The binder covers a largely helical patch on a hemoglobin from Gammaproteobacteria, where exposed isoleucines lie among charged side chains and neighbouring loops. A minibinder of 73 residues, it meets this surface with its second and third helices.

Target sequence: MPTPPTYEEIENVIHVFYEKVMQHPQLGHFFARLENFAEHEKRIVDFWWISMGGKLEHPPKIDMIGKHIPLDIKQADLETWLALFSETLQQQLAEDKACYWMDKVRVIAARLKQIIIDKQPLGVQIK

Starting binder: SYMKRKMEKMTLQELKDFDAGLAKIVIRLLRRWDRLKAEGAPKEEIERTKRELFLWADYNDIAWQLIIEKENQ

The two are predicted to dock like this:
Amino acid sequence: MPTPPTYEEIENVIHVFYEKVMQHPQLGHFFARLENFAEHEKRIVDFWWISMGGKLEHPPKIDMIGKHIPLDIKQADLETWLALFSETLQQQLAEDKACYWMDKVRVIAARLKQIIIDKQPLGVQIK
Amino acid sequence: SYMKRKMEKMTLQELKDFDAGLAKIVIRLLRRWDRLKAEGAPKEEIERTKRELFLWADYNDIAWQLIIEKENQ
């Protein structure tokens, strides 16, 4: 049974991932207009912490669908993002924690793909 | 908000069904927004559709948050 990462482990993975993705030849342009990277990273860290059952005094509001609509993300972009995130998880975490987190990522990614890429509902999407 | 309070009273299965309905609305608005832009429709109509789209996208994100919370805890 997979073990969830600690808050500090989440912080590290997100920081390392953002360094990689910002410099990525295919993905970097999606992040070119970000200001205040520390604030953005903290919101992402807090999102994943909450998603794994963590508690926060001031939990962030989820803005997943609306945030991604303007980016015009294609299937190939999502596939590359998933591969890069999976690689980062494997490099930074023990296997059981990496698998735990990646399972969450795949569920969210499938829903995002259905809505903003495919634009085609497939019945009940959350399993 | 009223919509959030309504969703908070739902069971997990009711939420999943409601989420699927919200996704259909968002997809319909996305397709309409894309079509209006491609057709060169009046700017006001494009902006009104965008505002409606983001409202329903927000509701869809709330449903998603609540589903995650119920499934993880």

All structures and binding effects here, however plausible, are computed rather than measured. Every swap is made in the binder, working from the current lead, which at first is the starting design.

Round 1 puts tyrosine in place of Lys24, glutamine in place of Arg31 and tyrosine in place of Glu71. Lys24 rests on target Pro121, Arg31 lies against target Lys119 and hydrogen-bonds to its backbone, and Glu71 has no steady partner. Once these swaps are introduced, the predicted interaction weakens sharply. Gln31 keeps the bond but not the packing, and binder Asn60 loses its backbone hydrogen bond to target Arg111. Such small changes hardly explain the drop.

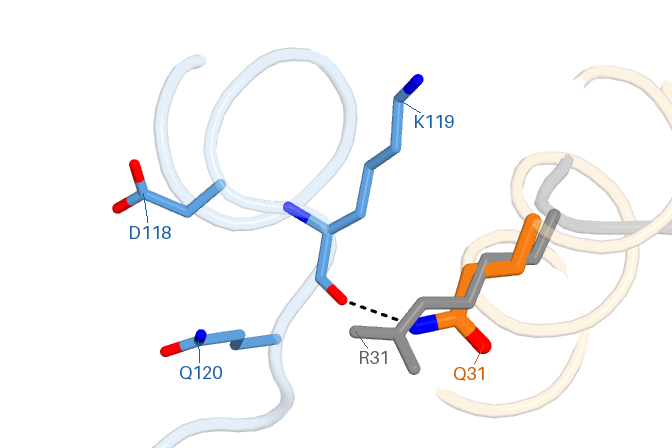
Glutamine (orange) in place of Arg31 (gray), near target Asp118, Lys119 and Gln120 (blue). Dashes in these pictures mark polar contacts in a single prediction; some don't hold up in repeat predictions, and the text doesn't count them.

Round 2 tries asparagine in place of Asp19, which forms a salt bridge with target Arg111. This variant of the current lead is a weaker predicted binder. Asn19 only grazes the arginine and the binder's Asn60 bond goes again, so the charge may help position Arg111.

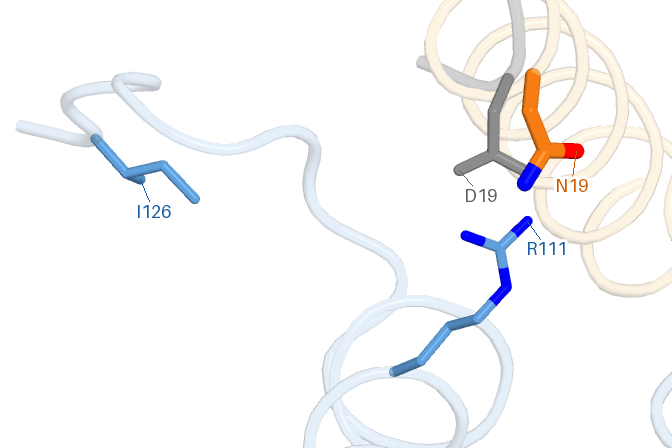
Asparagine in place of Asp19, near target Arg111 and Ile126.

Round 3 puts glycine in place of Asp19, leucine in place of Asp34 and serine in place of Asp61. The aspartates respectively meet target Arg111, Lys119 and the stretch from Ile62 to Ile65. Set against the current lead, modelled binding is about the same. The salt bridges to Arg111 and Lys119 vanish, but Ser61 keeps the bonds to the target backbone at Met64 and Ile65 and adds one to Asp63, which Asp61 probably repels. Gains may offset losses.

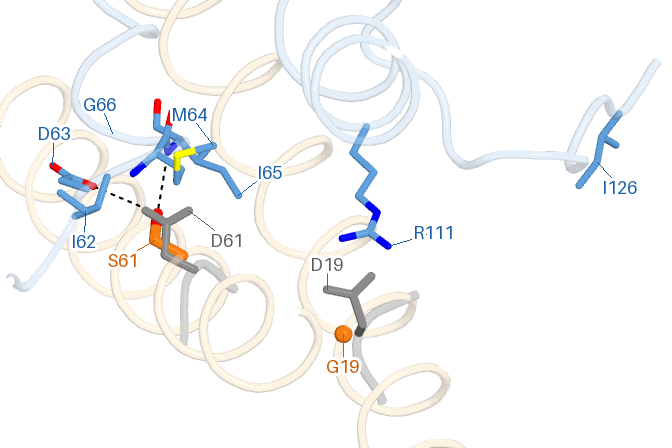
Serine in place of Asp61 and glycine in place of Asp19, with target Asp63, Met64, Ile65 and Arg111.

Round 4 brings leucine in place of Ile27, proline in place of Arg31 and valine in place of Ile68. On the target, Ile27 covers Ile115 and Lys119 through Pro121, Arg31 holds Lys119, and Ile68 touches Ser51. Calculations indicate that the trio strongly disfavors complex formation. No reliable binding arrangement emerges. Proline, lacking a backbone NH, may disrupt the second helix, though its effect is not isolated.

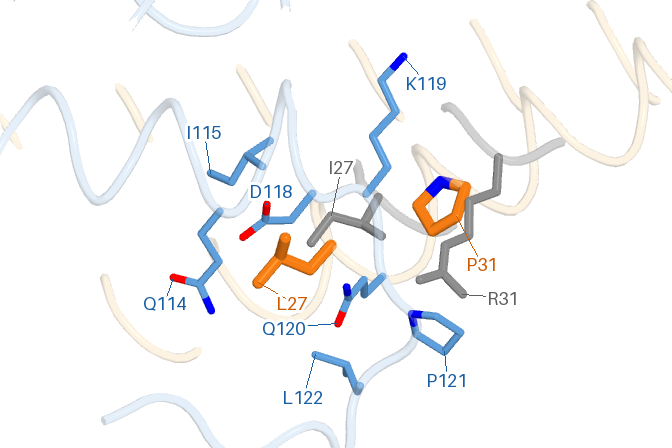
Leucine in place of Ile27 and proline in place of Arg31, near target Ile115, Lys119 and Pro121.

Round 5 tests tyrosine in place of Ala20, which has no lasting target contact. With this swap, the predicted interaction persists essentially unaltered. Tyr20 leans on target Leu122 and bonds to its backbone, a peripheral contact that apparently adds little.

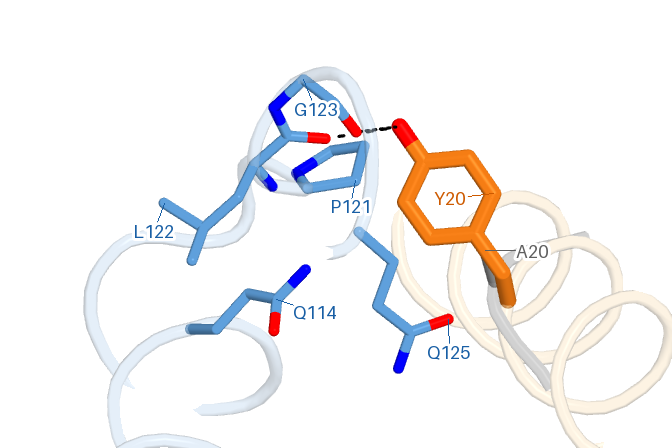
Tyrosine in place of Ala20, near target Pro121 and Leu122.

Round 6 combines tyrosine in place of Val26, leucine in place of Ala57 and tryptophan in place of Asp58. Val26 brushes target Ile65 and Ile115, Ala57 sits on that same Ile65, and Asp58 pairs with target Lys61. The variant is expected to be a far weaker binder. It cannot be placed with confidence; perhaps three larger side chains overcrowd the interface.

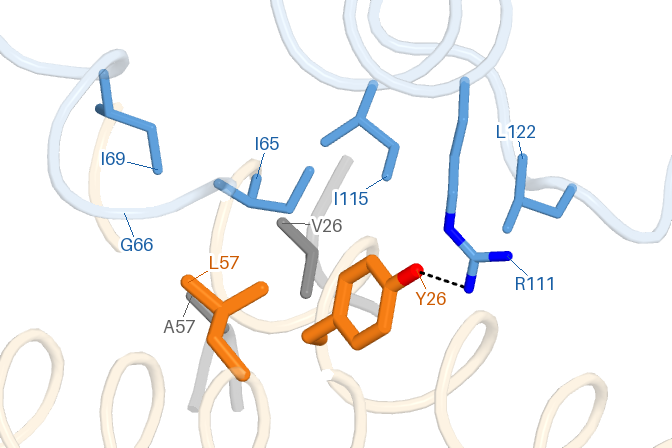
Leucine in place of Ala57 and tyrosine in place of Val26, near target Ile65, Ile69 and Ile115.

Round 7 puts threonine in place of Arg31, the partner of target Lys119. Beside the current lead, its computed binding is practically indistinguishable. Thr31 scarcely reaches the lysine, suggesting that the arginine's hydrogen bond and packing are dispensable.

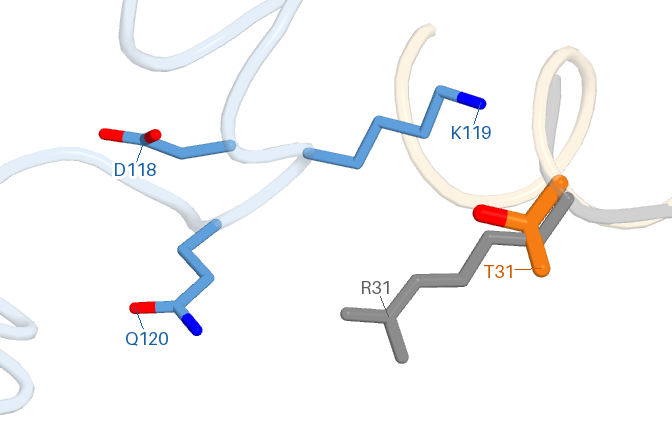
Threonine in place of Arg31, near target Lys119.

Round 8 introduces tryptophan in place of Lys16, phenylalanine in place of Asp61 and asparagine in place of Trp64. Lys16 has no steady partner, Asp61 grips the target backbone at Met64 and Ile65, and Trp64 covers target Val107, Ile108 and Arg111. In the calculations, these swaps disfavor complex formation. The binder sits differently, with Trp16 on target Lys67 and Phe61 on target Ile115, plausibly because two anchors go at once.

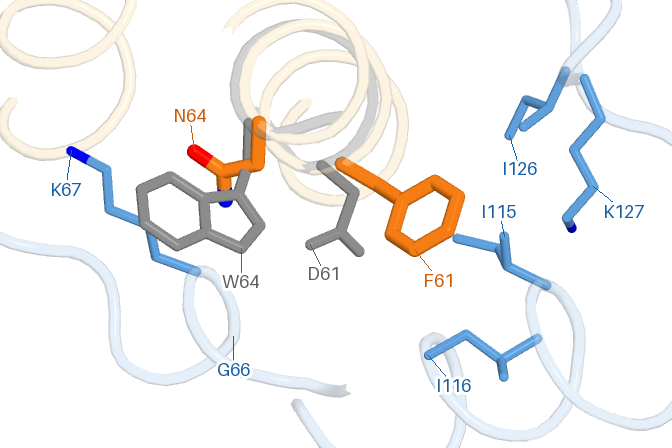
Phenylalanine in place of Asp61 and asparagine in place of Trp64, with the old binder laid onto the new pose, near target Lys67 and Ile115.

Round 9 tries asparagine in place of Asp34, which is salt-bridged to target Lys119. After the swap, the modelled interaction stays much as it was. Asn34 makes only glancing contact, so this bridge seems worth little, perhaps because water competes for it.

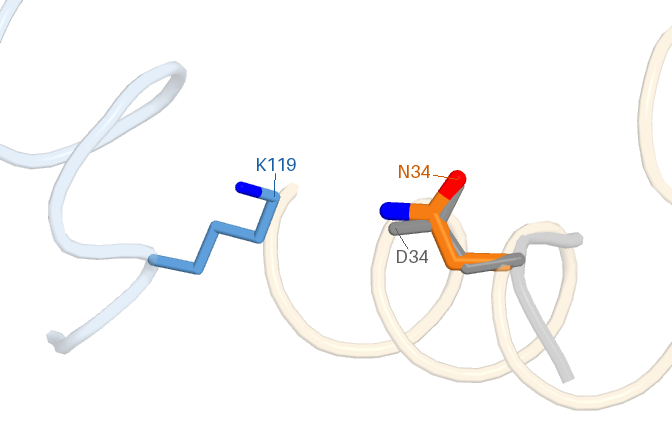
Asparagine in place of Asp34, beside target Lys119.

Round 10 puts lysine in place of Arg31, phenylalanine in place of Asn60 and valine in place of Ala63. Arg31 holds target Lys119, Asn60 meets target Ile65 and Arg111, and Ala63 lacks a steady contact. The result is a weaker predicted binder than the current lead. Lys31 keeps the old contacts and Phe60 spans target Ile65, Arg111 and Ile115, but binder Ala23 and Ala57 lose their packing. The ring may push them away, though no swap can be blamed alone.

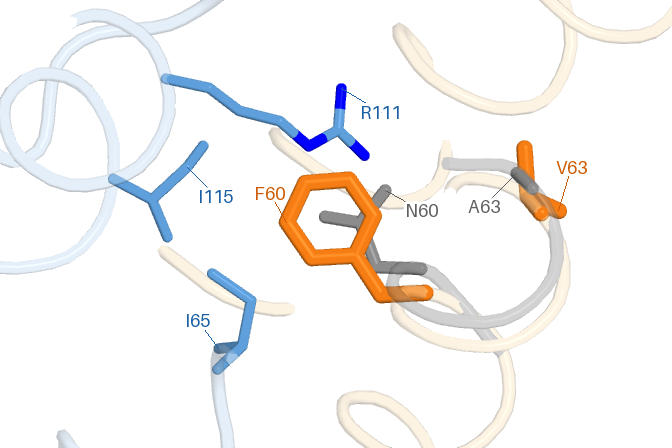
Phenylalanine in place of Asn60 and valine in place of Ala63, with target Ile65, Arg111 and Ile115.

Round 11 brings arginine in place of Leu30, isoleucine in place of Asp58 and isoleucine in place of Asn72. On the target, Leu30 touches Ile69 and Ile115, Asp58 pairs with Lys61, and Asn72 bonds to the Ser51 backbone. Against the current lead, computed binding is far inferior. Both polar links disappear, and Arg30, despite bonding to the target's Ile116 backbone, brings positive charge beside Lys119. Repulsion and charge burial probably contribute.

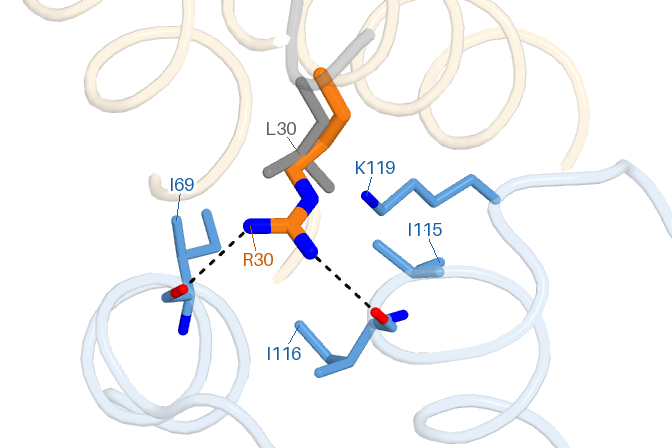
Arginine in place of Leu30, near target Ile69, Ile116 and Lys119.

Round 12 tests glutamine in place of Trp64, whose ring lies on target Val107, Ile108 and Arg111. Calculations indicate that this disfavors the complex. Gln64 hydrogen-bonds to the arginine but leaves the valine and isoleucine, so a polar bond seems a poor trade for nonpolar cover.

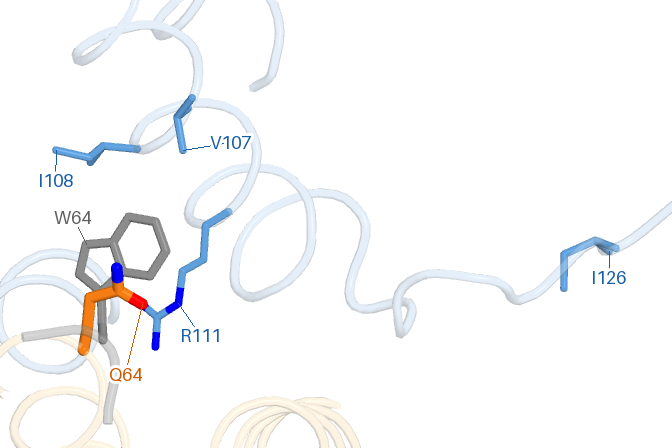
Glutamine in place of Trp64, near target Val107, Ile108 and Arg111.

Round 13 puts tryptophan in place of Leu30, which rests on target Ile69 and Ile115. Once it is introduced, the predicted interaction weakens. Trp30 keeps target Ile69 and reaches Ile116 and Lys119 but leaves Ile115; the double ring may be too bulky to settle.

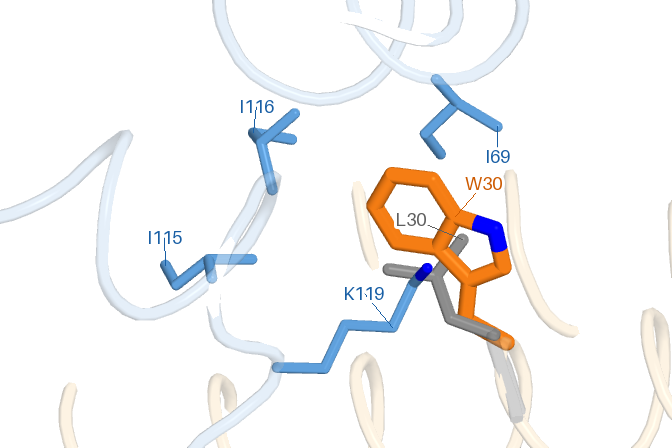
Tryptophan in place of Leu30, near target Ile69, Ile115, Ile116 and Lys119.

Round 14 combines phenylalanine in place of Leu30, glycine in place of Ala57 and phenylalanine in place of Trp64. On the target, Leu30 meets Ile69 and Ile115, Ala57 meets Ile65, and Trp64 meets Val107, Ile108 and Arg111. This variant is a stronger predicted binder and becomes the current lead, carrying all three swaps forward. Phe30 contacts target Ile69, Ile116 and Lys119, Gly57 just skims target Ile65, and Phe64 lies on target Met64, Ile108 and Arg111. Phe30 has the same partners as Trp30, so contacts alone cannot explain the gain. Single rings and the room left by glycine may together allow a closer fit.

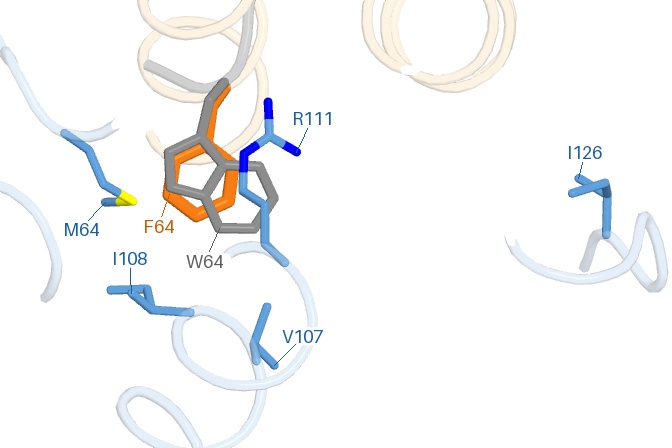
Phenylalanine in place of Trp64, near target Met64, Ile108 and Arg111.

Round 15 tries tyrosine in place of Asn60, which now makes only its backbone hydrogen bond to target Arg111. Set against the current lead, modelled binding is superior, and the swap is kept. Tyr60 retains that bond, spreads over target Ile65, Arg111 and Ile115, and hydrogen-bonds to Gln114. The ring likely buries nonpolar surface, while its hydroxyl, or the different accompanying swaps, could explain the contrast with phenylalanine in round 10.

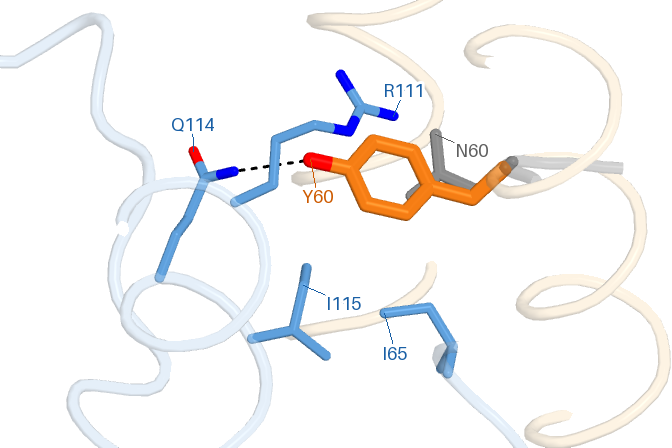
Tyrosine in place of Asn60, near target Ile65, Arg111, Gln114 and Ile115.

Round 16 puts isoleucine in place of Phe30, which now touches target Ile69, Ile115, Ile116 and Lys119. By calculation, the swap disfavors complex formation. Ile30 keeps only target Ile115 and Lys119, probably being too short to span the patch.

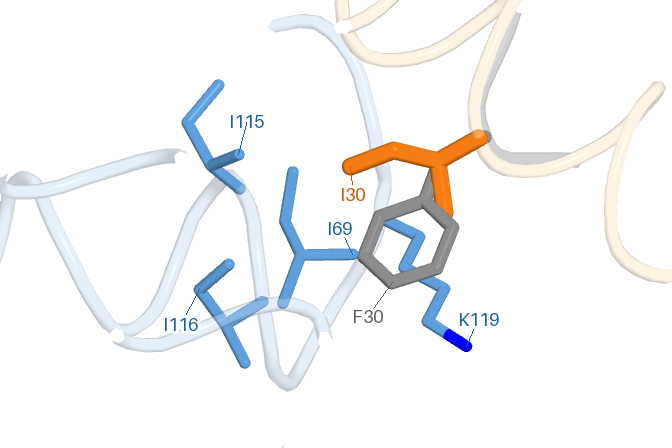
Isoleucine in place of Phe30, near target Ile69, Ile115, Ile116 and Lys119.

The best design overall comes from round 15. It carries Phe30, Gly57, Tyr60 and Phe64, and is predicted to bind far better than the start.

Final binder: SYMKRKMEKMTLQELKDFDAGLAKIVIRLFRRWDRLKAEGAPKEEIERTKRELFLWGDYYDIAFQLIIEKENQ

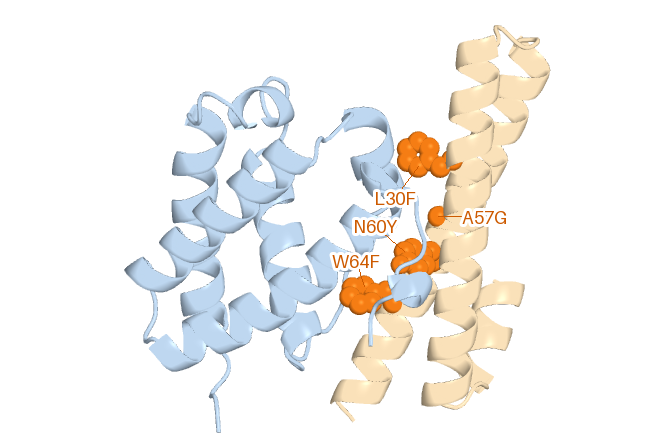
The final complex, with the target pale blue, the binder pale orange and side chains that differ from the start as orange spheres.

Against this target, the predictions favor single aromatic rings over the exposed isoleucines. Binder position 30 does better with phenylalanine than isoleucine, and worse with tryptophan than leucine. Position 60 favors tyrosine, which combines packing with a hydrogen bond. Position 64 suits a ring against target Ile108 and Arg111, although the benefit of phenylalanine there, like that of Gly57, is seen only in combination. Binder Ile27 supplies broad nonpolar contact, and position 61 appears to suit a small polar group that bonds to the target backbone. Aspartate is preferred to asparagine at 19, whereas 31 tolerates threonine and 34 asparagine. The predictions discourage a polar side chain at 64 and, less certainly because the swaps come in groups, positive charge at 30, proline in the second helix, and added bulk at 26, 57 and 58 together.